# Side-chain replacements in an antibody Fv modelled against a nitrite reductase subunit

The target was the nitrite reductase (NAD(P)H) small subunit from Lactobacillaceae.

Target sequence: MAKEVFICNVDDLATRLGFKVINGDETVGIFKLSNGEIYAIGNECPGCGFPLTDGIVCEDTVYCALHDEQVDLKTGKELTDETGTHQVKTYPVSIKDNKVYLTI

Starting Fv, numbered sequentially along each chain: VH: QVQLQQSGPEDVKPGASVKISCKASGYPERHKLGGTNWVKQSPGKGLEWLAHILQGLLKNYNPSLKSRATLTVDKSSSTVYLELRSLTSEDSSVYYCARNGGEYRGTILDYWGQGTTVTVSS VL: DIVMTQTPSSLPVSLGDQASISCRSSQSLLDSKGFNFLEWYLQKPGQSPKLLIYKASNRASGVPDRFSGSGSGTDFTLKISRVEAEDLGIYYCFQVSVFQRTFGAGTKLELK

All structures and effects on binding were computed predictions, not measurements.

## Design 1

Light-chain F35Y and F99L were introduced together. F35 had no stable target contact, while F99 lay against target A65 and L66. Predicted binding was improved, and this became the baseline. Y35 grazed target G47 and H86, and L99 kept its predecessor's contacts while adding F50. Leucine may have fitted this nonpolar patch better, although neither replacement was tested alone.

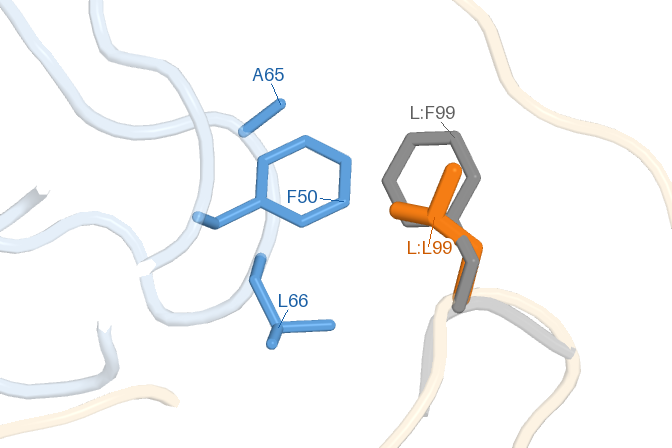
Light-chain F99L beside target F50, A65 and L66, with the old side chain gray, the new one orange and target residues blue. Here and below, any dashes link polar atoms that lie close in one sampled model; the text follows the consensus of the predictions, so the two can differ.

## Design 2

Light-chain Y35Q replaced the tyrosine that grazed target G47 and H86. Predicted binding was unchanged, so Y35 stayed. Q35 hydrogen-bonded to the G47 backbone, perhaps only compensating for the lost ring.

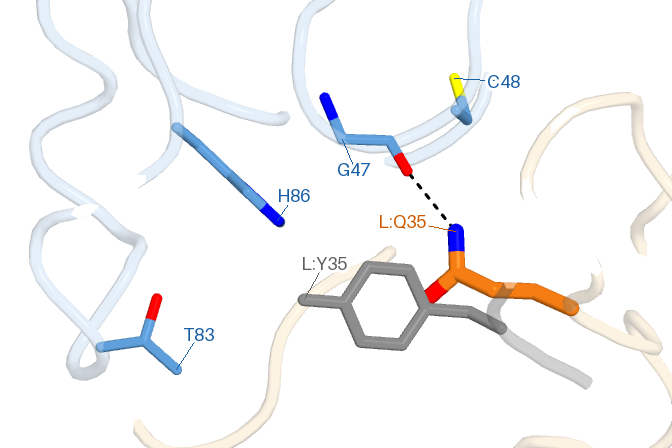
Light-chain Y35Q near target G47, C48, T83 and H86.

## Design 3

Heavy-chain Q55M was combined with heavy-chain Y104L. Q55 rested against target I56 and Y63, whereas Y104 made no lasting contact. The modelled interface improved, and both replacements entered the baseline.

M55 additionally reached target C58, while L104 remained unengaged. Heavy-chain H52 gained a hydrogen bond to target D68, and heavy-chain I108 took over from T107 against target H67. A nonpolar side chain plausibly suited the hydrophobic strand surface better than an amide, but its contribution was not isolated.

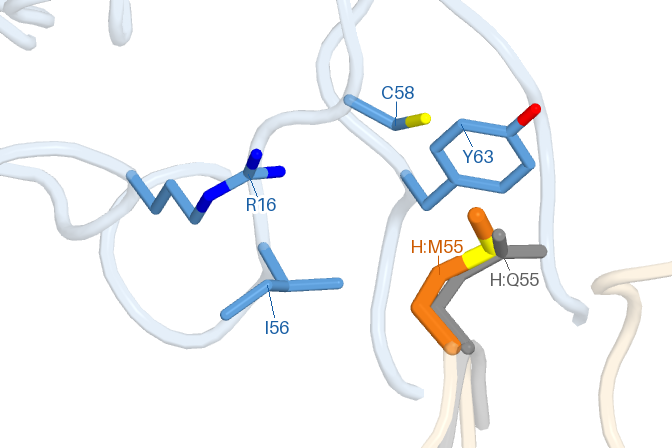
Heavy-chain Q55M near target R16, I56, C58 and Y63.

## Design 4

Heavy-chain I108L altered the branching of a side chain that contacted target H67. Predicted binding stayed about level, and I108 was retained. L108 lost the contact, while heavy-chain L57 met target R16. The contact with H67 therefore appeared dispensable here.

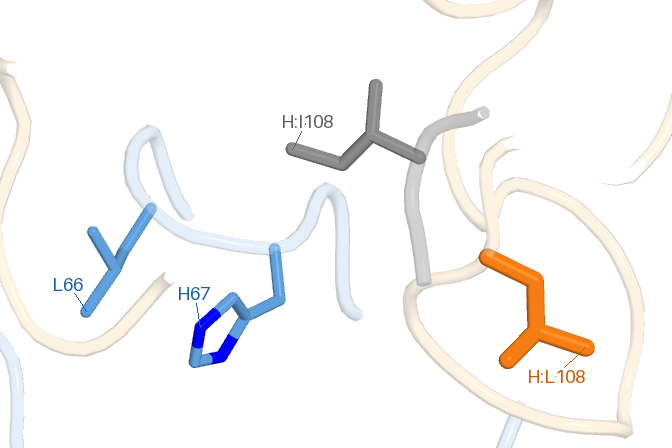
Heavy-chain I108L beside target L66 and H67.

## Design 5

Light-chain D31N neutralized an aspartate that lightly touched target G47 and C48. The design was predicted to bind more tightly and became the baseline.

N31 hydrogen-bonded to the backbone of target C48. Nearby, light-chain K33 left target G47, settled against C48 and G49, and formed a salt bridge with E44. Unlike a carboxylate, an amide can donate a hydrogen bond to a backbone carbonyl. Removing the charge may also have freed K33 to pair with E44.

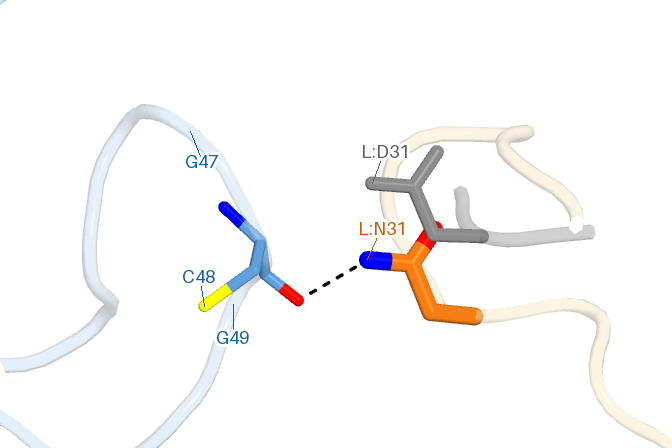
Light-chain D31N beside target G47, C48 and G49.

## Design 6

Light-chain Y35K and S97L replaced residues in marginal contact with the target, Y35 at G47 and H86 and S97 at L66. The pair was computed to be unfavorable and was dropped. K35 made no stable contact, L97 still only skimmed L66, and light-chain K33 lost target G49. Weaker engagement of this target loop may have contributed.

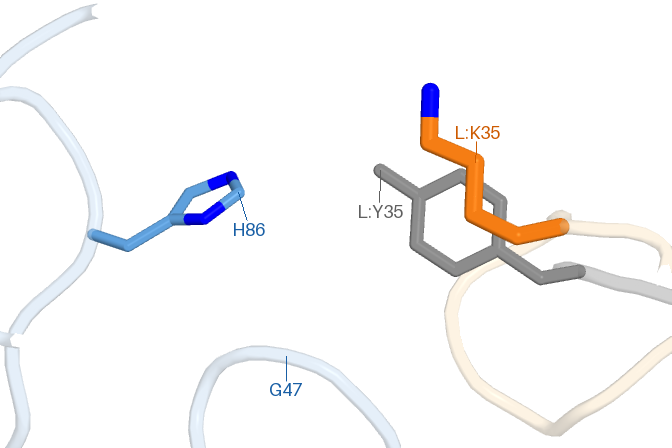
Light-chain Y35K near target G47 and H86.

## Design 7

Heavy-chain H31Q removed a histidine that hydrogen-bonded to target Q70. Predicted binding was essentially unaffected, and the baseline stood. Q31 did not engage the target, but heavy-chain R30 gained a hydrogen bond to target T61, possibly offsetting the loss.

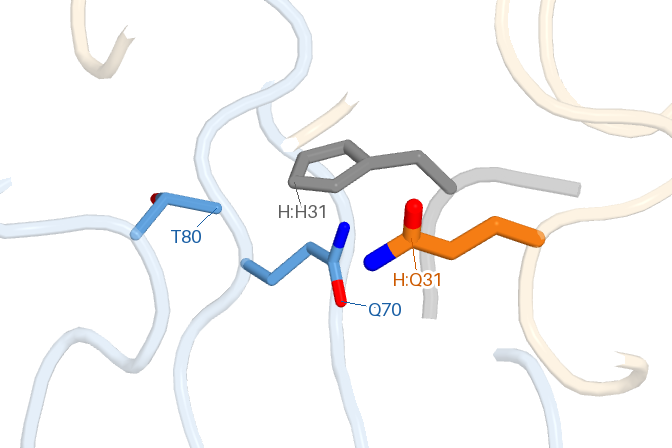
Heavy-chain H31Q near target Q70 and T80.

## Design 8

Heavy-chain L57V and R105Y were paired. L57 lay against target R16, and R105 brushed target T80 and D81. The modelled interface was no better or worse, so neither was kept. V57 only grazed target R16 and I56, and Y105 had no persistent partner. Heavy-chain T107 replaced I108 at target H67, and light-chain L99 and R101 lost target A65. Neither original side chain seemed essential.

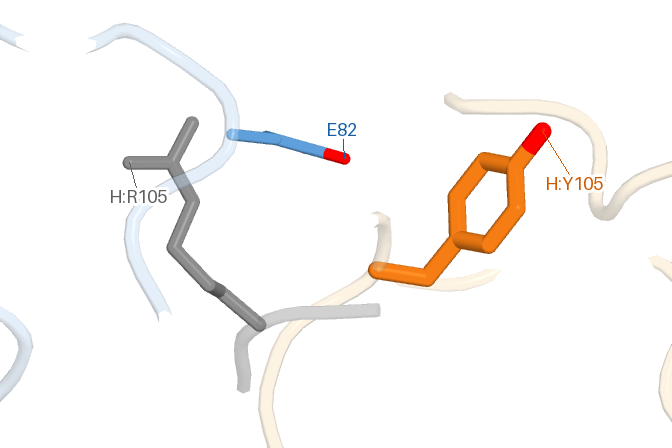
Heavy-chain R105Y near target E82, with the old binder superimposed on the new pose.

## Design 9

Light-chain F37G and L99V shrank two side chains. F37 contacted target C48 and H67, and L99 covered target F50, A65 and L66. Predicted binding was reduced, and the pair was rejected. G37 lost contact and V99 reached only F50. The lost nonpolar packing probably outweighed gains elsewhere, including a salt bridge from heavy-chain R105 to target E78.

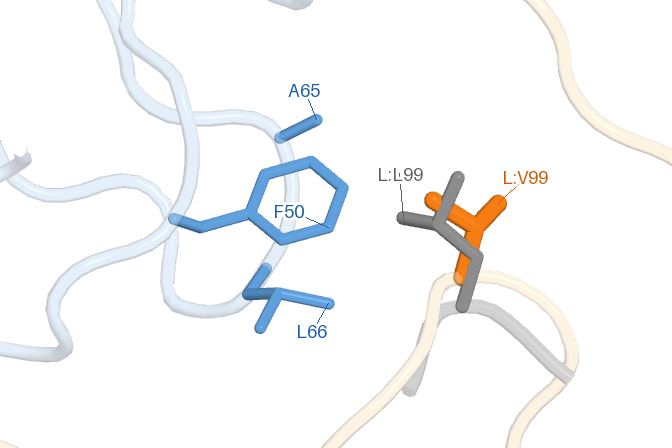
Light-chain L99V beside target F50, A65 and L66.

## Design 10

Heavy-chain T107G accompanied light-chain F37Y. T107 skimmed target H67, while F37 sat against C48 and H67. The combination was computed to be neutral and was not adopted. G107 made no contact. Y37 preserved the ring's contacts and hydrogen-bonded to the target G47 backbone, as did light-chain N31. The retained ring probably explained the tolerance, while the extra hydrogen bonds brought no net gain.

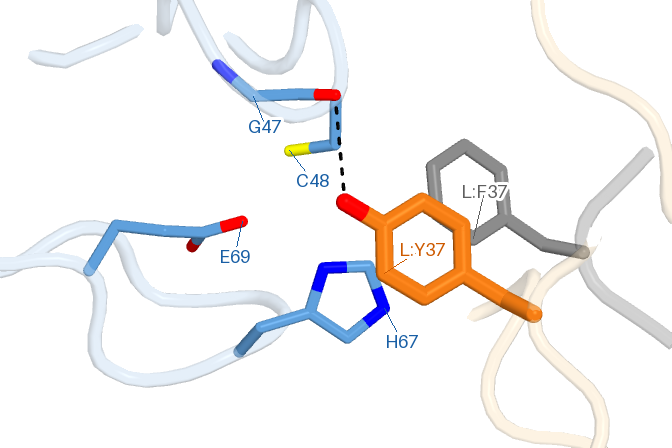
Light-chain F37Y beside target G47, C48, H67 and E69.

## Design 11

Heavy-chain R30T was combined with light-chain F37L. The R30 backbone hydrogen-bonded to target Q70, and F37 spanned target C48 and H67. This design was predicted to bind more weakly and was set aside. T30 lost the bond, and L37 touched only H67. Leucine may have been too small to span the site, although either replacement could have been responsible.

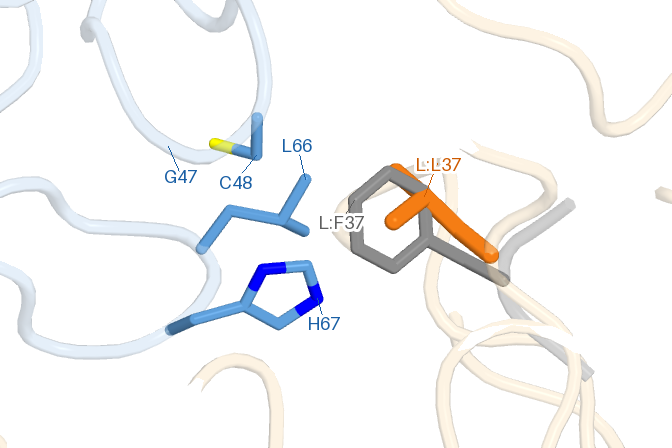
Light-chain F37L beside target G47, C48, L66 and H67.

## Design 12

Heavy-chain I108D put a charge in place of the isoleucine contacting target H67. The modelled interface deteriorated, so I108 stayed. D108 made no stable contact, and light-chain R101 lost its hydrogen bond to the target A65 backbone. Because leucine had lost H67 without penalty, the likelier cause was the carboxylate itself, which is costly to shield from water.

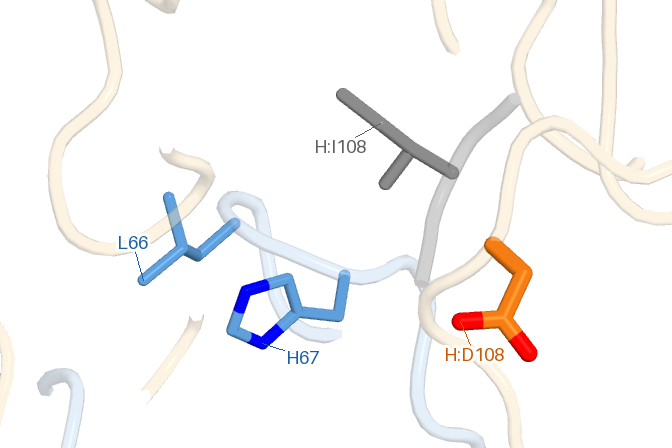
Heavy-chain I108D beside target L66 and H67.

## Design 13

Heavy-chain M55L replaced the methionine lying across target I56, C58 and Y63. Predicted binding was unchanged, and M55 was kept. L55 made the same contacts, suggesting that nonpolar bulk mattered more than the sulfur.

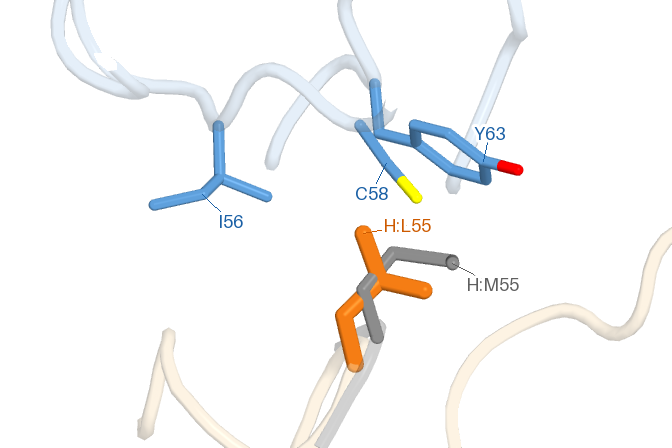
Heavy-chain M55L beside target I56, C58 and Y63.

## Design 14

Light-chain S97T was paired with the reversion L99F. S97 grazed target L66, and L99 contacted F50, A65 and L66. Predicted binding was reduced, leaving the baseline in place. T97 behaved like serine, while F99 kept F50 and A65 but lost L66. Together with designs 1 and 9, this suggested that leucine best matched the patch, though position 99 was never varied alone.

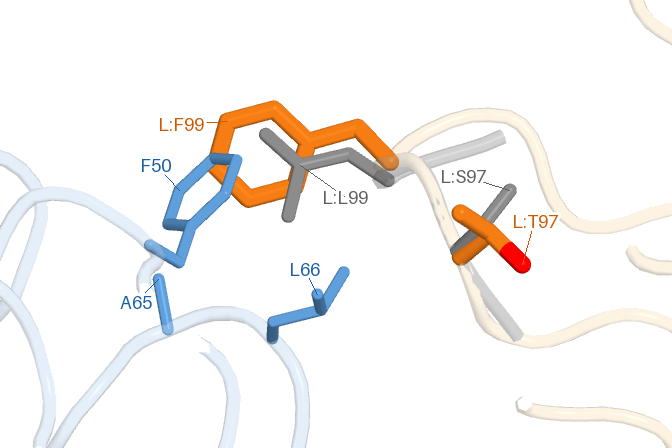
Light-chain L99F and S97T near target F50, A65 and L66.

## Design 15

Heavy-chain G35V was introduced with light-chain V96A. The G35 backbone hydrogen-bonded to target D68, while V96 met target H67 through both a backbone hydrogen bond and its side chain. The pair was computed to be unfavorable and was discarded.

A96 kept only the hydrogen bond. V35 pressed against D68, which lost its bonds to heavy-chain positions 35 and 52. Crowding of the aspartate and reduced cover of H67 were both plausible causes.

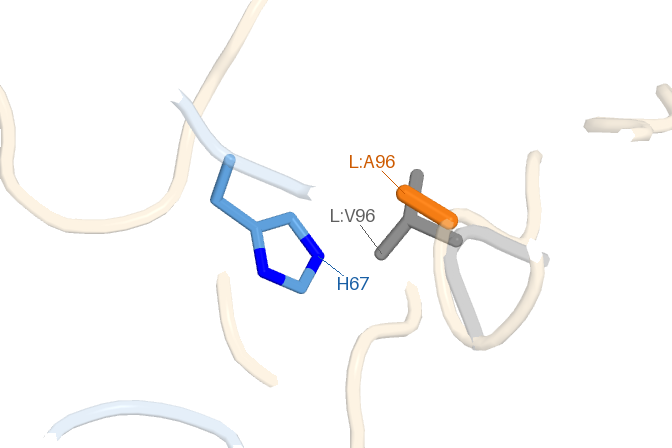
Light-chain V96A beside target H67.

## Design 16

Light-chain F37W and R101E were made together. F37 contacted target C48 and H67, and R101 hydrogen-bonded to the backbone of target A65 and L66. Predicted binding was sharply reduced, and both were rejected.

The complex could not be modelled reliably, so no contacts could be assigned. Glutamate cannot donate arginine's hydrogen bonds and might have been repelled by target D68, while tryptophan might have been too large.

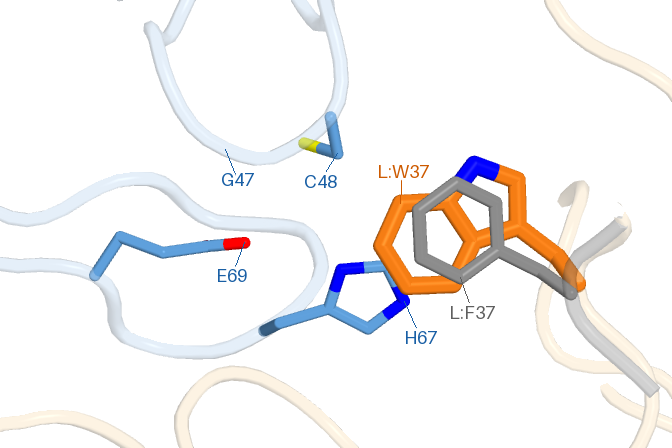
Light-chain F37W near target G47, C48, H67 and E69, with the variant superimposed on the earlier design's pose.

## Design 17

Heavy-chain L57Q was combined with light-chain V96Y. L57 rested against target R16, and V96 engaged target H67 by backbone and side chain. Predicted binding held steady, and the baseline was retained. Q57 hydrogen-bonded to R16 and touched target I56, while Y96 preserved both interactions with H67. Each position apparently accommodated a quite different side chain.

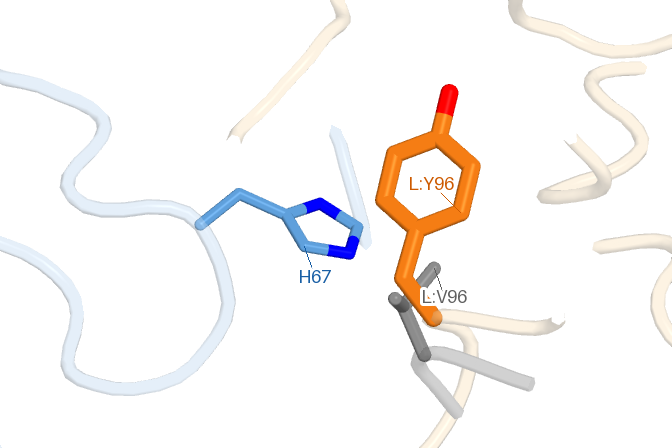
Light-chain V96Y beside target H67.

## Design 18

Heavy-chain L58G removed a side chain that lay against target G55 and I56. The modelled interface deteriorated, and L58 was kept. G58 only brushed I56, and heavy-chain M55 also lost that residue. The leucine probably supplied packing of its own and helped to position its neighbor.

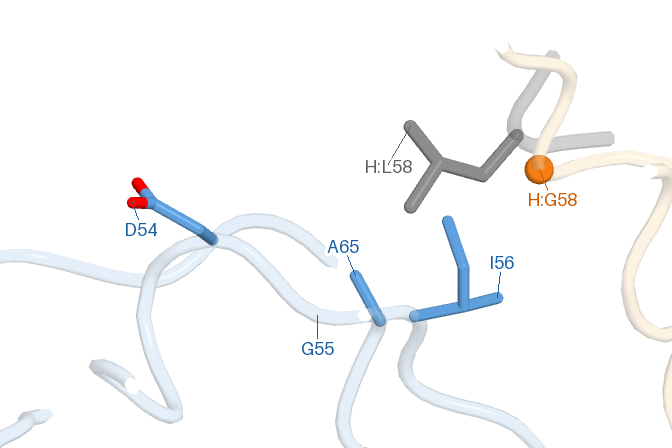
Heavy-chain L58G near target D54, G55, I56 and A65.

## Final design and target preferences

Design 5 was the best overall, carrying heavy-chain Q55M and Y104L and light-chain D31N, F35Y and F99L. Its predicted binding was greatly improved over the start, although the interface was modelled with only moderate confidence.

Final sequence: VH: QVQLQQSGPEDVKPGASVKISCKASGYPERHKLGGTNWVKQSPGKGLEWLAHILMGLLKNYNPSLKSRATLTVDKSSSTVYLELRSLTSEDSSVYYCARNGGELRGTILDYWGQGTTVTVSS VL: DIVMTQTPSSLPVSLGDQASISCRSSQSLLNSKGYNFLEWYLQKPGQSPKLLIYKASNRASGVPDRFSGSGSGTDFTLKISRVEAEDLGIYYCFQVSVLQRTFGAGTKLELK

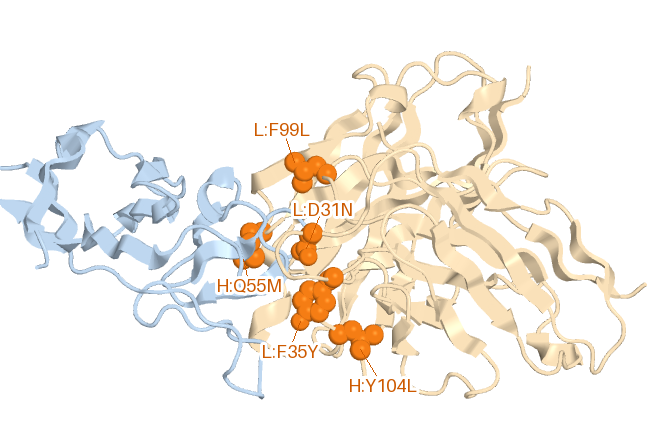
The final complex, with the target pale blue, the binder pale orange and side chains differing from the start as orange spheres.

The predictions favored nonpolar cover of the target's G55, I56, C58 and Y63 surface, from leucine at heavy-chain 58 and methionine or leucine at heavy-chain 55. Around target F50 and A65 to H67, they favored leucine at light-chain 99, phenylalanine or tyrosine at light-chain 37, and valine or tyrosine at light-chain 96.

Among polar contacts, the clearest preference was for a neutral amide at light-chain 31, bonding to the target C48 backbone while light-chain K33 paired with target E44. The best model also had light-chain R101 bonded to the target A65 and L66 backbone, and heavy-chain G35 and H52 bonded to target D68. Heavy-chain 31, 57 and 105 appeared tolerant, and additional hydrogen bonds did not reliably help.

The predictions argued against acidic residues at light-chain 31 and heavy-chain 108, and against glycine at heavy-chain 58. On evidence from paired replacements only, they also disfavored shrinking light-chain 37, 96 or 99, enlarging heavy-chain 35 and, most strongly, combining light-chain F37W with R101E.